# A three-helix minibinder on a rubrerythrin-domain surface: effects of successive edits

The surface that the binder covers is mostly helical. It is rich in glutamates, dotted with tyrosines and asparagines, and edged by loops that carry both charges and small nonpolar patches. It belongs to a rubrerythrin diiron-binding domain-containing protein from Planctomycetota, a member of a family known for iron-binding helical proteins.

The binder is a 74-residue minibinder. Its second and third helices, with the loop between them, lie on this surface. Each mutant below changes the best design so far, called the parent, and replaces it only if it is predicted to bind better. No binding was measured: structures and outcomes alike come from a structure prediction model.

Target sequence: MKPELKQALDQARKLEMDGIEFYTQAAEGCGVLSGKRMFESFAADERRHLRIITDLAEGIGVDVAGMPMPRDEIRTLFTEATERLGDYVEATSDESDAVRVAMGMEKESYDLYAGQAETADDEAVRQLFERLAREENQHYEMLENTIEYLTSNEEWFLWKEWALIVGDQSSLGTG

Starting binder sequence: RSEAERIMASGASDEEKLRQLRHLLRELRAEALSLEDPPGPHRGLSEEEYEEYKRQKREIYRAYREVKARIAAQ

Predicted complex (target, then binder):
Amino acid sequence: MKPELKQALDQARKLEMDGIEFYTQAAEGCGVLSGKRMFESFAADERRHLRIITDLAEGIGVDVAGMPMPRDEIRTLFTEATERLGDYVEATSDESDAVRVAMGMEKESYDLYAGQAETADDEAVRQLFERLAREENQHYEMLENTIEYLTSNEEWFLWKEWALIVGDQSSLGTG
Amino acid sequence: RSEAERIMASGASDEEKLRQLRHLLRELRAEALSLEDPPGPHRGLSEEEYEEYKRQKREIYRAYREVKARIAAQ
Repeated sequence: MKPELKQALDQARKLEMDGIEFYTQAAEGCGVLSGKRMFESFAADERRHLRIITDLAEGIGVDVAGMPMPRDEIRTLFTEATERLGDYVEATSDESDAVRVAMGMEKESYDLYAGQAETADDEAVRQLFERLAREENQHYEMLENTIEYLTSNEEWFLWKEWALIVGDQSSLGTG
Repeated sequence: RSEAERIMASGASDEEKLRQLRHLLRELRAEALSLEDPPGPHRGLSEEEYEEYKRQKREIYRAYREVKARIAAQ
């Protein structure tokens, strides 16, 4: 394995481990179910990324084609939990700051994976990094939508409002 | 007047306004990706374009919440 690839995988493992801890703590600290579940889903995605990076570093083949994209996981999560109505809850400044910090972390991970995909010599390695970059971009997009919602309303979105945050999906109930 | 403001000022029912605001949000996102869905946080937009994109999203989110508040007050 090239020294530069090894260094990139070491950096990726650190970013994924930091992300797992961050999203786990953000979920524990979030007082609203919709935000809590979003952070938990992202933590699960980051655990899967850590396993992928670890396998790659050990020369184990990784097939990502059958793995769900983060946006699809969130869509499934929120669609299957249909009866969680509640009142709007004010978002704390700590919760908003956590989303902003997460966006920076996702941008850093995205830049790493997109850069590695651009320089990869092996097609399978290139496709793997491209997939990881796309997954981090989906996290970033959902976080960006979340922070724009929180900035506008100073409240968390309701469970049934997940479509506002997920993006890029068929309309719920529109023709 | 922005498209969100036009929707809010219309005579449409509150349910229809929610539908139109969701549709507007999807169109805004699609326009931001008009350059072949580029990956990345800025979606190929200049800094000025990206700030305008965010401003428009905030306006739509605020309008949506306002309609929900009106429905809850009934």

In the starting model, binder arginines and lysines face target glutamates E141, E144, E148 and E155. Binder Y61 reaches a mixed patch around E148, Y149 and L164, and the binder loop runs beside target Y110 and Y140.

## 1. P39E

Binder P39 sits in the loop between helices 2 and 3, where its nonpolar ring rests against target Y110. The edit puts an acidic side chain there.

Now, when it comes to P39E, binding to the target is predicted to get worse, and the parent stays as it was. The model does not place E39 with any confidence, so the contact with Y110 is no longer supported. A likely reason is that a charged side chain is a poorer neighbor for the tyrosine ring than proline is.

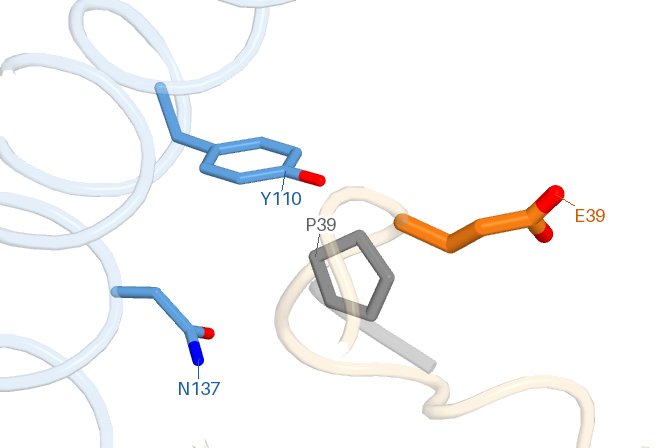
Close-up of P39E with target residues Y110 and N137; the old side chain is gray, the new one orange and the target's residues blue. Dashes in these pictures mark polar contacts in a single prediction; the description keeps to bonds found in a majority of the models.

## 2. R58Q

Binder R58, on helix 3, forms a salt bridge with target E148 and lies along E148 and T151. Its backbone also hydrogen-bonds to S152. The edit keeps a polar side chain but removes the positive charge.

Grafting R58Q onto the parent is predicted to loosen its grip on the target, so the parent is kept. Q58 only grazes S152. Elsewhere, binder K57 gains a salt bridge with E148 and binder R26 gains one with D168, yet the prediction still falls. The lost charge at position 58 probably matters, since glutamine cannot form a salt bridge with E148.

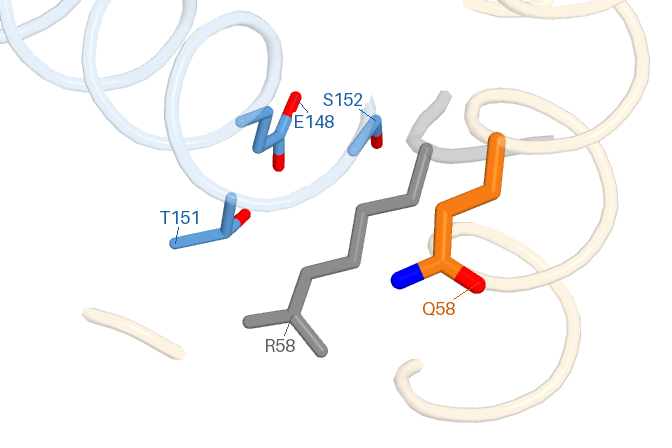
Close-up of R58Q with target residues E148, T151 and S152.

## 3. G40M

Binder G40 lies in the loop next to P39. It has no side chain to offer, but its backbone hydrogen-bonds to target Y110. The edit introduces a long, flexible, nonpolar side chain.

Against the parent, the G40M mutant loses on predicted affinity by a wide margin, and it is not carried forward. M40 has no reliable position in the model, and the backbone hydrogen bond to Y110 is no longer seen. The contacts alone do not explain why the drop is so large.

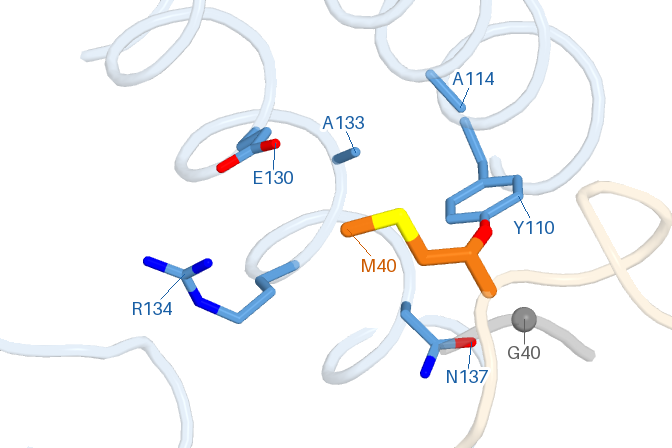
Close-up of G40M with target residues Y110, A114, E130, A133, R134 and N137.

## 4. Y61L

Binder Y61, on helix 3, is among the best-connected residues in the parent. Its side chain lies against target E148, Y149 and L164 and hydrogen-bonds to the backbone of L164, while its own backbone hydrogen-bonds to N153. Leucine is nonpolar too, but lacks both the ring and the hydroxyl.

Now, when it comes to Y61L, binding is predicted to get worse; the parent is unchanged. The model gives no dependable placement for L61. The likely cost is the loss of the hydroxyl, since leucine's side chain cannot hydrogen-bond to L164.

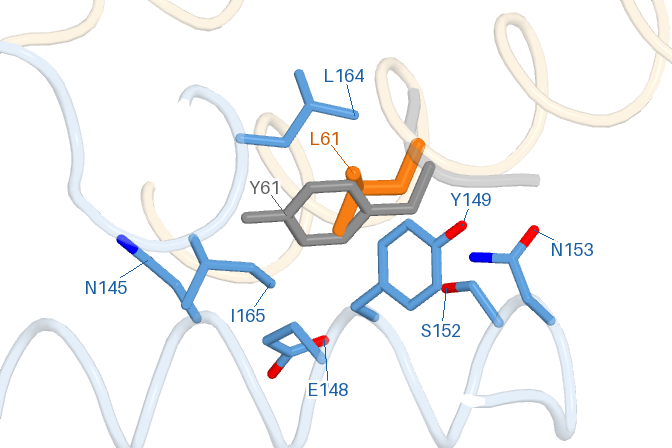
Close-up of Y61L with target residues N145, E148, Y149, S152, N153, L164 and I165.

## 5. R62V

Binder R62 follows Y61 on helix 3, at the margin of the interface, and makes only light contact with target S152 and N153. The edit replaces a long, charged side chain with a short, nonpolar one.

Grafting R62V onto the parent is predicted to loosen its grip on the target severely, so the parent stays. V62 is not confidently placed. R62 touched so little of the target that its lost contacts do not account for an effect of this size.

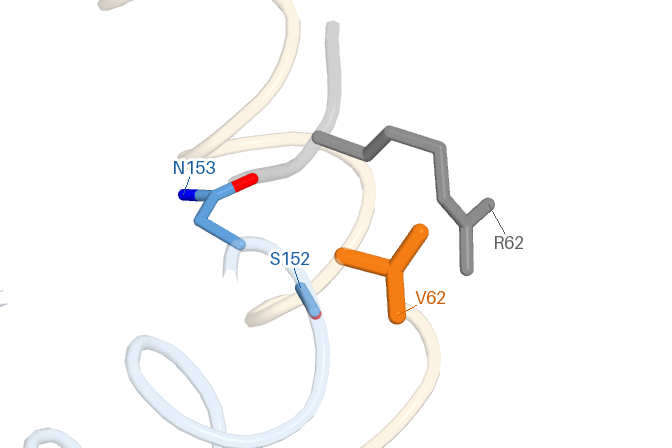
Close-up of R62V, with the variant laid onto the earlier design's pose and target residues S152 and N153 drawn.

## 6. R22A

Binder R22, on helix 2, lightly touches target L164 and T174. The edit trims it to a small methyl side chain.

Against the parent, the R22A mutant ties on predicted affinity, and the parent is retained. A22 still brushes L164. Binder K68 gains a hydrogen bond to Y149 and a salt bridge with E161, while three contacts disappear: K54 with E148, R58 with T151 and Y61 with L164. The level result fits an arginine that contributed little, although the shifts elsewhere blur that reading.

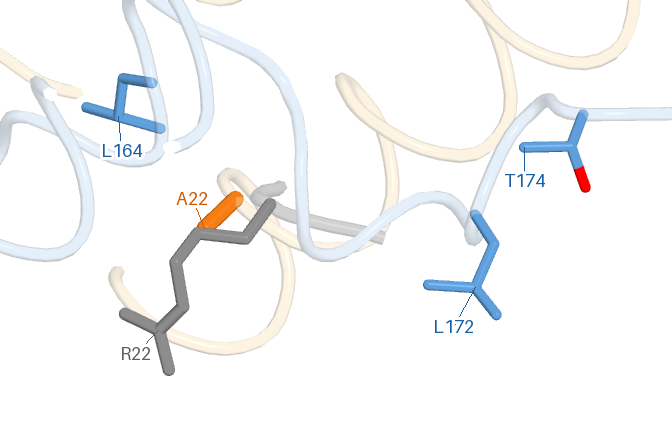
Close-up of R22A with target residues L164, L172 and T174.

## 7. R58A

This edit returns to binder R58, with its salt bridge to target E148, its contact with T151 and its backbone hydrogen bond to S152. Alanine removes the charge and most of the side chain's length.

Now, when it comes to R58A, binding is predicted to get worse, and the parent remains in place. A58 has no well-defined pose against the target. As with glutamine at this position, the probable cost is the missing positive charge opposite E148.

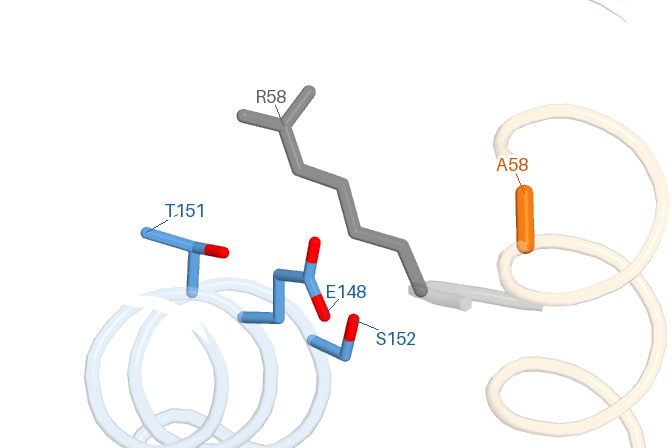
Close-up of R58A with target residues E148, T151 and S152.

## 8. R65I

Binder R65, further along helix 3, lies against target Y88 and N153 and forms a salt bridge with E155. Isoleucine is shorter, nonpolar and uncharged.

Grafting R65I onto the parent is predicted to loosen its grip on the target by a large amount; the parent does not change. The position of I65 is uncertain in the model. The simplest inference is that E155 loses its charged partner, which isoleucine cannot replace.

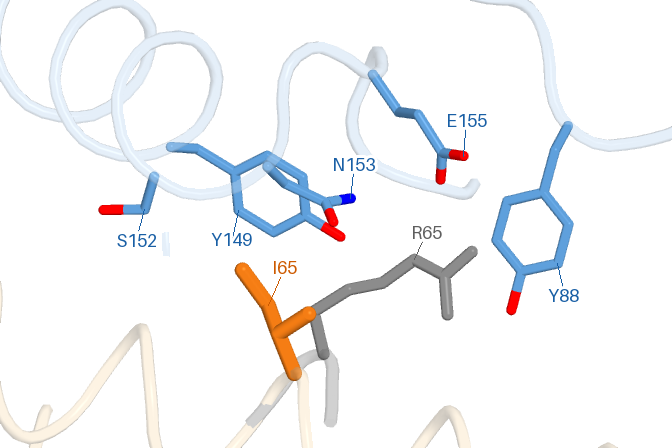
Close-up of R65I with target residues Y88, Y149, S152, N153 and E155.

## 9. R65F

The same arginine is now exchanged for phenylalanine. This keeps a bulky side chain beside target Y88 and N153 but gives up the charge that pairs with E155.

Against the parent, the R65F mutant loses heavily on predicted affinity, and the parent stands. F65 is not placed with confidence either. An aromatic ring does not appear to make up for the lost salt bridge with E155, in line with the isoleucine result.

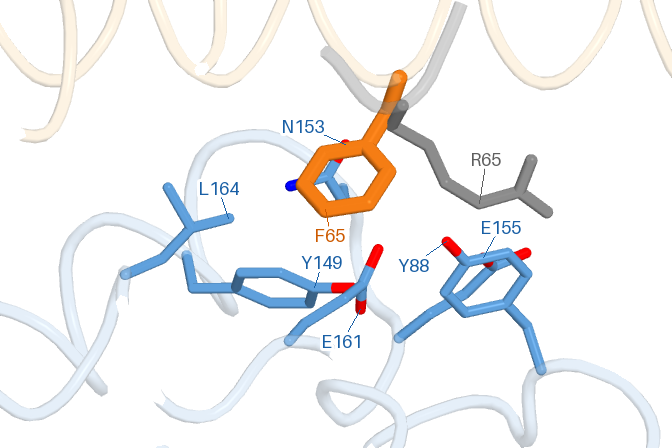
Close-up of R65F with target residues Y88, Y149, N153, E155, E161 and L164.

## 10. K68N

Binder K68, near the end of helix 3, rests its long side chain against target Y88. Asparagine is shorter and has no charge, but its amide can form hydrogen bonds.

Now, when it comes to K68N, binding to the target is predicted to get far better, and this mutant becomes the new parent. N68 hydrogen-bonds to E161, and binder Y61 gains a hydrogen bond to N145. The compact amide seems to suit this polar spot, though the gain at Y61 may also contribute.

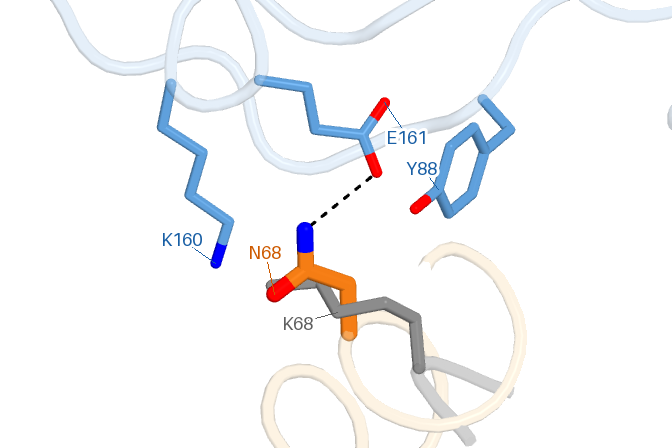
Close-up of K68N with target residues Y88, K160 and E161.

## 11. R43F

Binder R43 sits in the loop just before helix 3 and, in the current parent, forms a salt bridge with target E141. Phenylalanine swaps that charge for an aromatic ring.

Grafting R43F onto the parent is predicted to improve its grip on the target, and the mutant is carried forward. F43 lies against E141, while binder R29 now forms the salt bridge with that glutamate. R29 also exchanges its hydrogen bond to the backbone of L164 for one to the backbone of G167, and comes near the like-charged R71. One plausible reading is that R29 takes over the charge pairing, leaving position 43 free for a nonpolar contact.

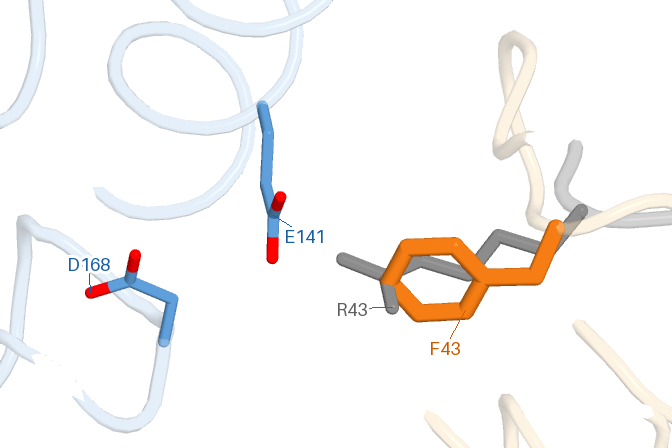
Close-up of R43F with target residues E141 and D168.

## 12. R58Y

In the new parent, binder R58 still pairs with target E148, touches T151 and S152, and hydrogen-bonds to S152 through its backbone. Tyrosine offers size, an aromatic ring and a hydroxyl, but no positive charge.

Against the parent, the R58Y mutant loses on predicted affinity by a wide margin, so it is set aside. Y58 has no trustworthy pose. Bulk and a hydroxyl do not seem to replace the positive charge facing E148, which agrees with the glutamine and alanine results.

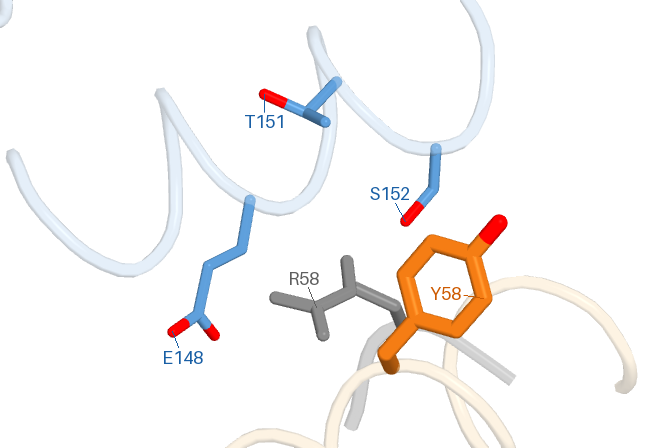
Close-up of R58Y with target residues E148, T151 and S152.

## 13. N68K

This edit restores lysine at binder position 68, now with F43 present. The parent's N68 hydrogen-bonds to target E161.

Now, when it comes to N68K, binding is predicted to get far worse, and the parent keeps N68. K68 lies against Y88 again and the hydrogen bond to E161 is gone. Contacts are also lost between R29 and D168, R58 and S152, and Y61 and N145. The result mirrors the earlier exchange, supporting the inference that asparagine's short, polar side chain fits this site better than lysine's.

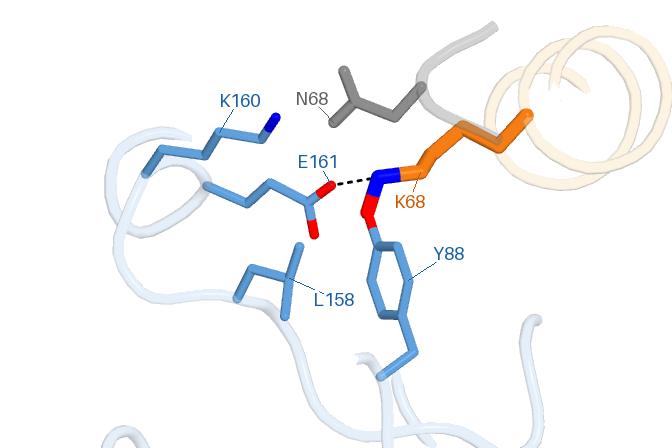
Close-up of N68K with target residues Y88, L158, K160 and E161.

## 14. G40I

In the current parent, binder G40 just reaches target Y110 and N137. Isoleucine adds a branched, nonpolar side chain to this loop position.

Grafting G40I onto the parent is predicted to improve its grip on the target, and the mutant becomes the new parent. I40 lies against K107, Y110, N137 and Y140, and binder F43 adds contacts with Y140 and E144. In exchange, R29 loses its contact with D168, P41 its contact with Y110, and H42 its hydrogen bond to Y140. The added nonpolar surface probably helps, but methionine is nonpolar too and fared badly in an earlier parent, so shape or the altered surroundings may also matter.

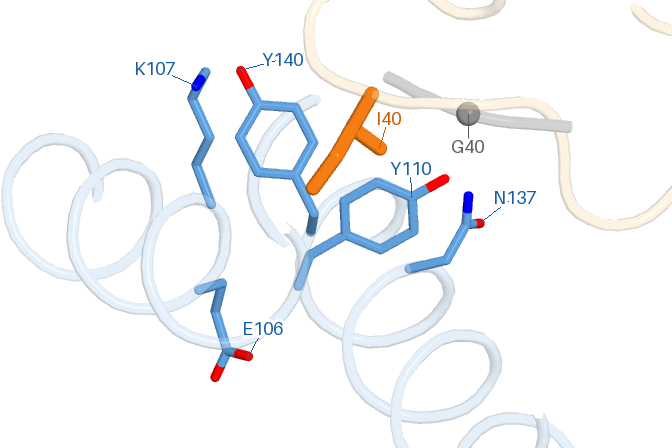
Close-up of G40I, with the old binder laid onto the new pose and target residues E106, K107, Y110, N137 and Y140 drawn.

## 15. A30G

Binder A30, on helix 2, has no lasting contact with the target. The edit removes its methyl group.

Against the parent, the A30G mutant ties on predicted affinity, and the parent stays. G30 makes no lasting contact either, which is consistent with a position that does little at the interface.

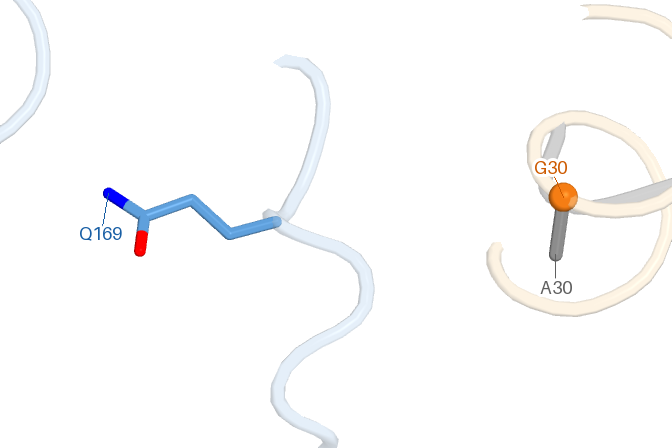
Close-up of A30G with target residue Q169.

## The best design and what this target wants

The best design overall is the G40I mutant, which also carries K68N and R43F. It is predicted to bind far better than the starting design, and its modelled interface is confident.

Final binder sequence: RSEAERIMASGASDEEKLRQLRHLLRELRAEALSLEDPPIPHFGLSEEEYEEYKRQKREIYRAYREVNARIAAQ

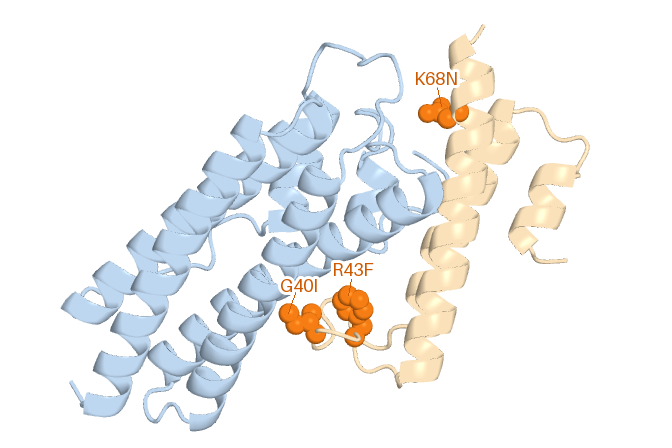
The whole final complex, with the target pale blue, the binder pale orange and the side chains that differ from the start shown as orange spheres.

The predictions favor a binder that answers the target's glutamates with well-placed positive charges. Arginine at binder position 58 faces E148, and arginine at 65 faces E155; every uncharged replacement tried at either position is predicted to weaken binding. K57 and R29 appear to support this pattern through E144 and E141, but neither was edited.

Tyrosine at position 61 suits the mixed patch around E148, Y149 and L164, where leucine is predicted to do worse. Position 68 favors asparagine over lysine, in both directions of the exchange. In the final model N68 hydrogen-bonds to Y88, K160 and E161.

The loop prefers nonpolar side chains beside Y110, Y140 and E141: proline at 39, isoleucine at 40 and phenylalanine at 43. Position 40 needs care, because methionine and isoleucine gave opposite results in different parents. Phenylalanine at 43 was tested only with N68 present, and its benefit may depend on R29 taking over the pairing with E141.

What to avoid, on these predictions, is an acidic residue at 39, or giving up the arginines at 58 and 65 for bulk or nonpolar surface. R62 also deserves caution: valine is predicted to be very costly there, for reasons the contacts do not show. Positions 22 and 30 look more tolerant, at least of the small residues tried.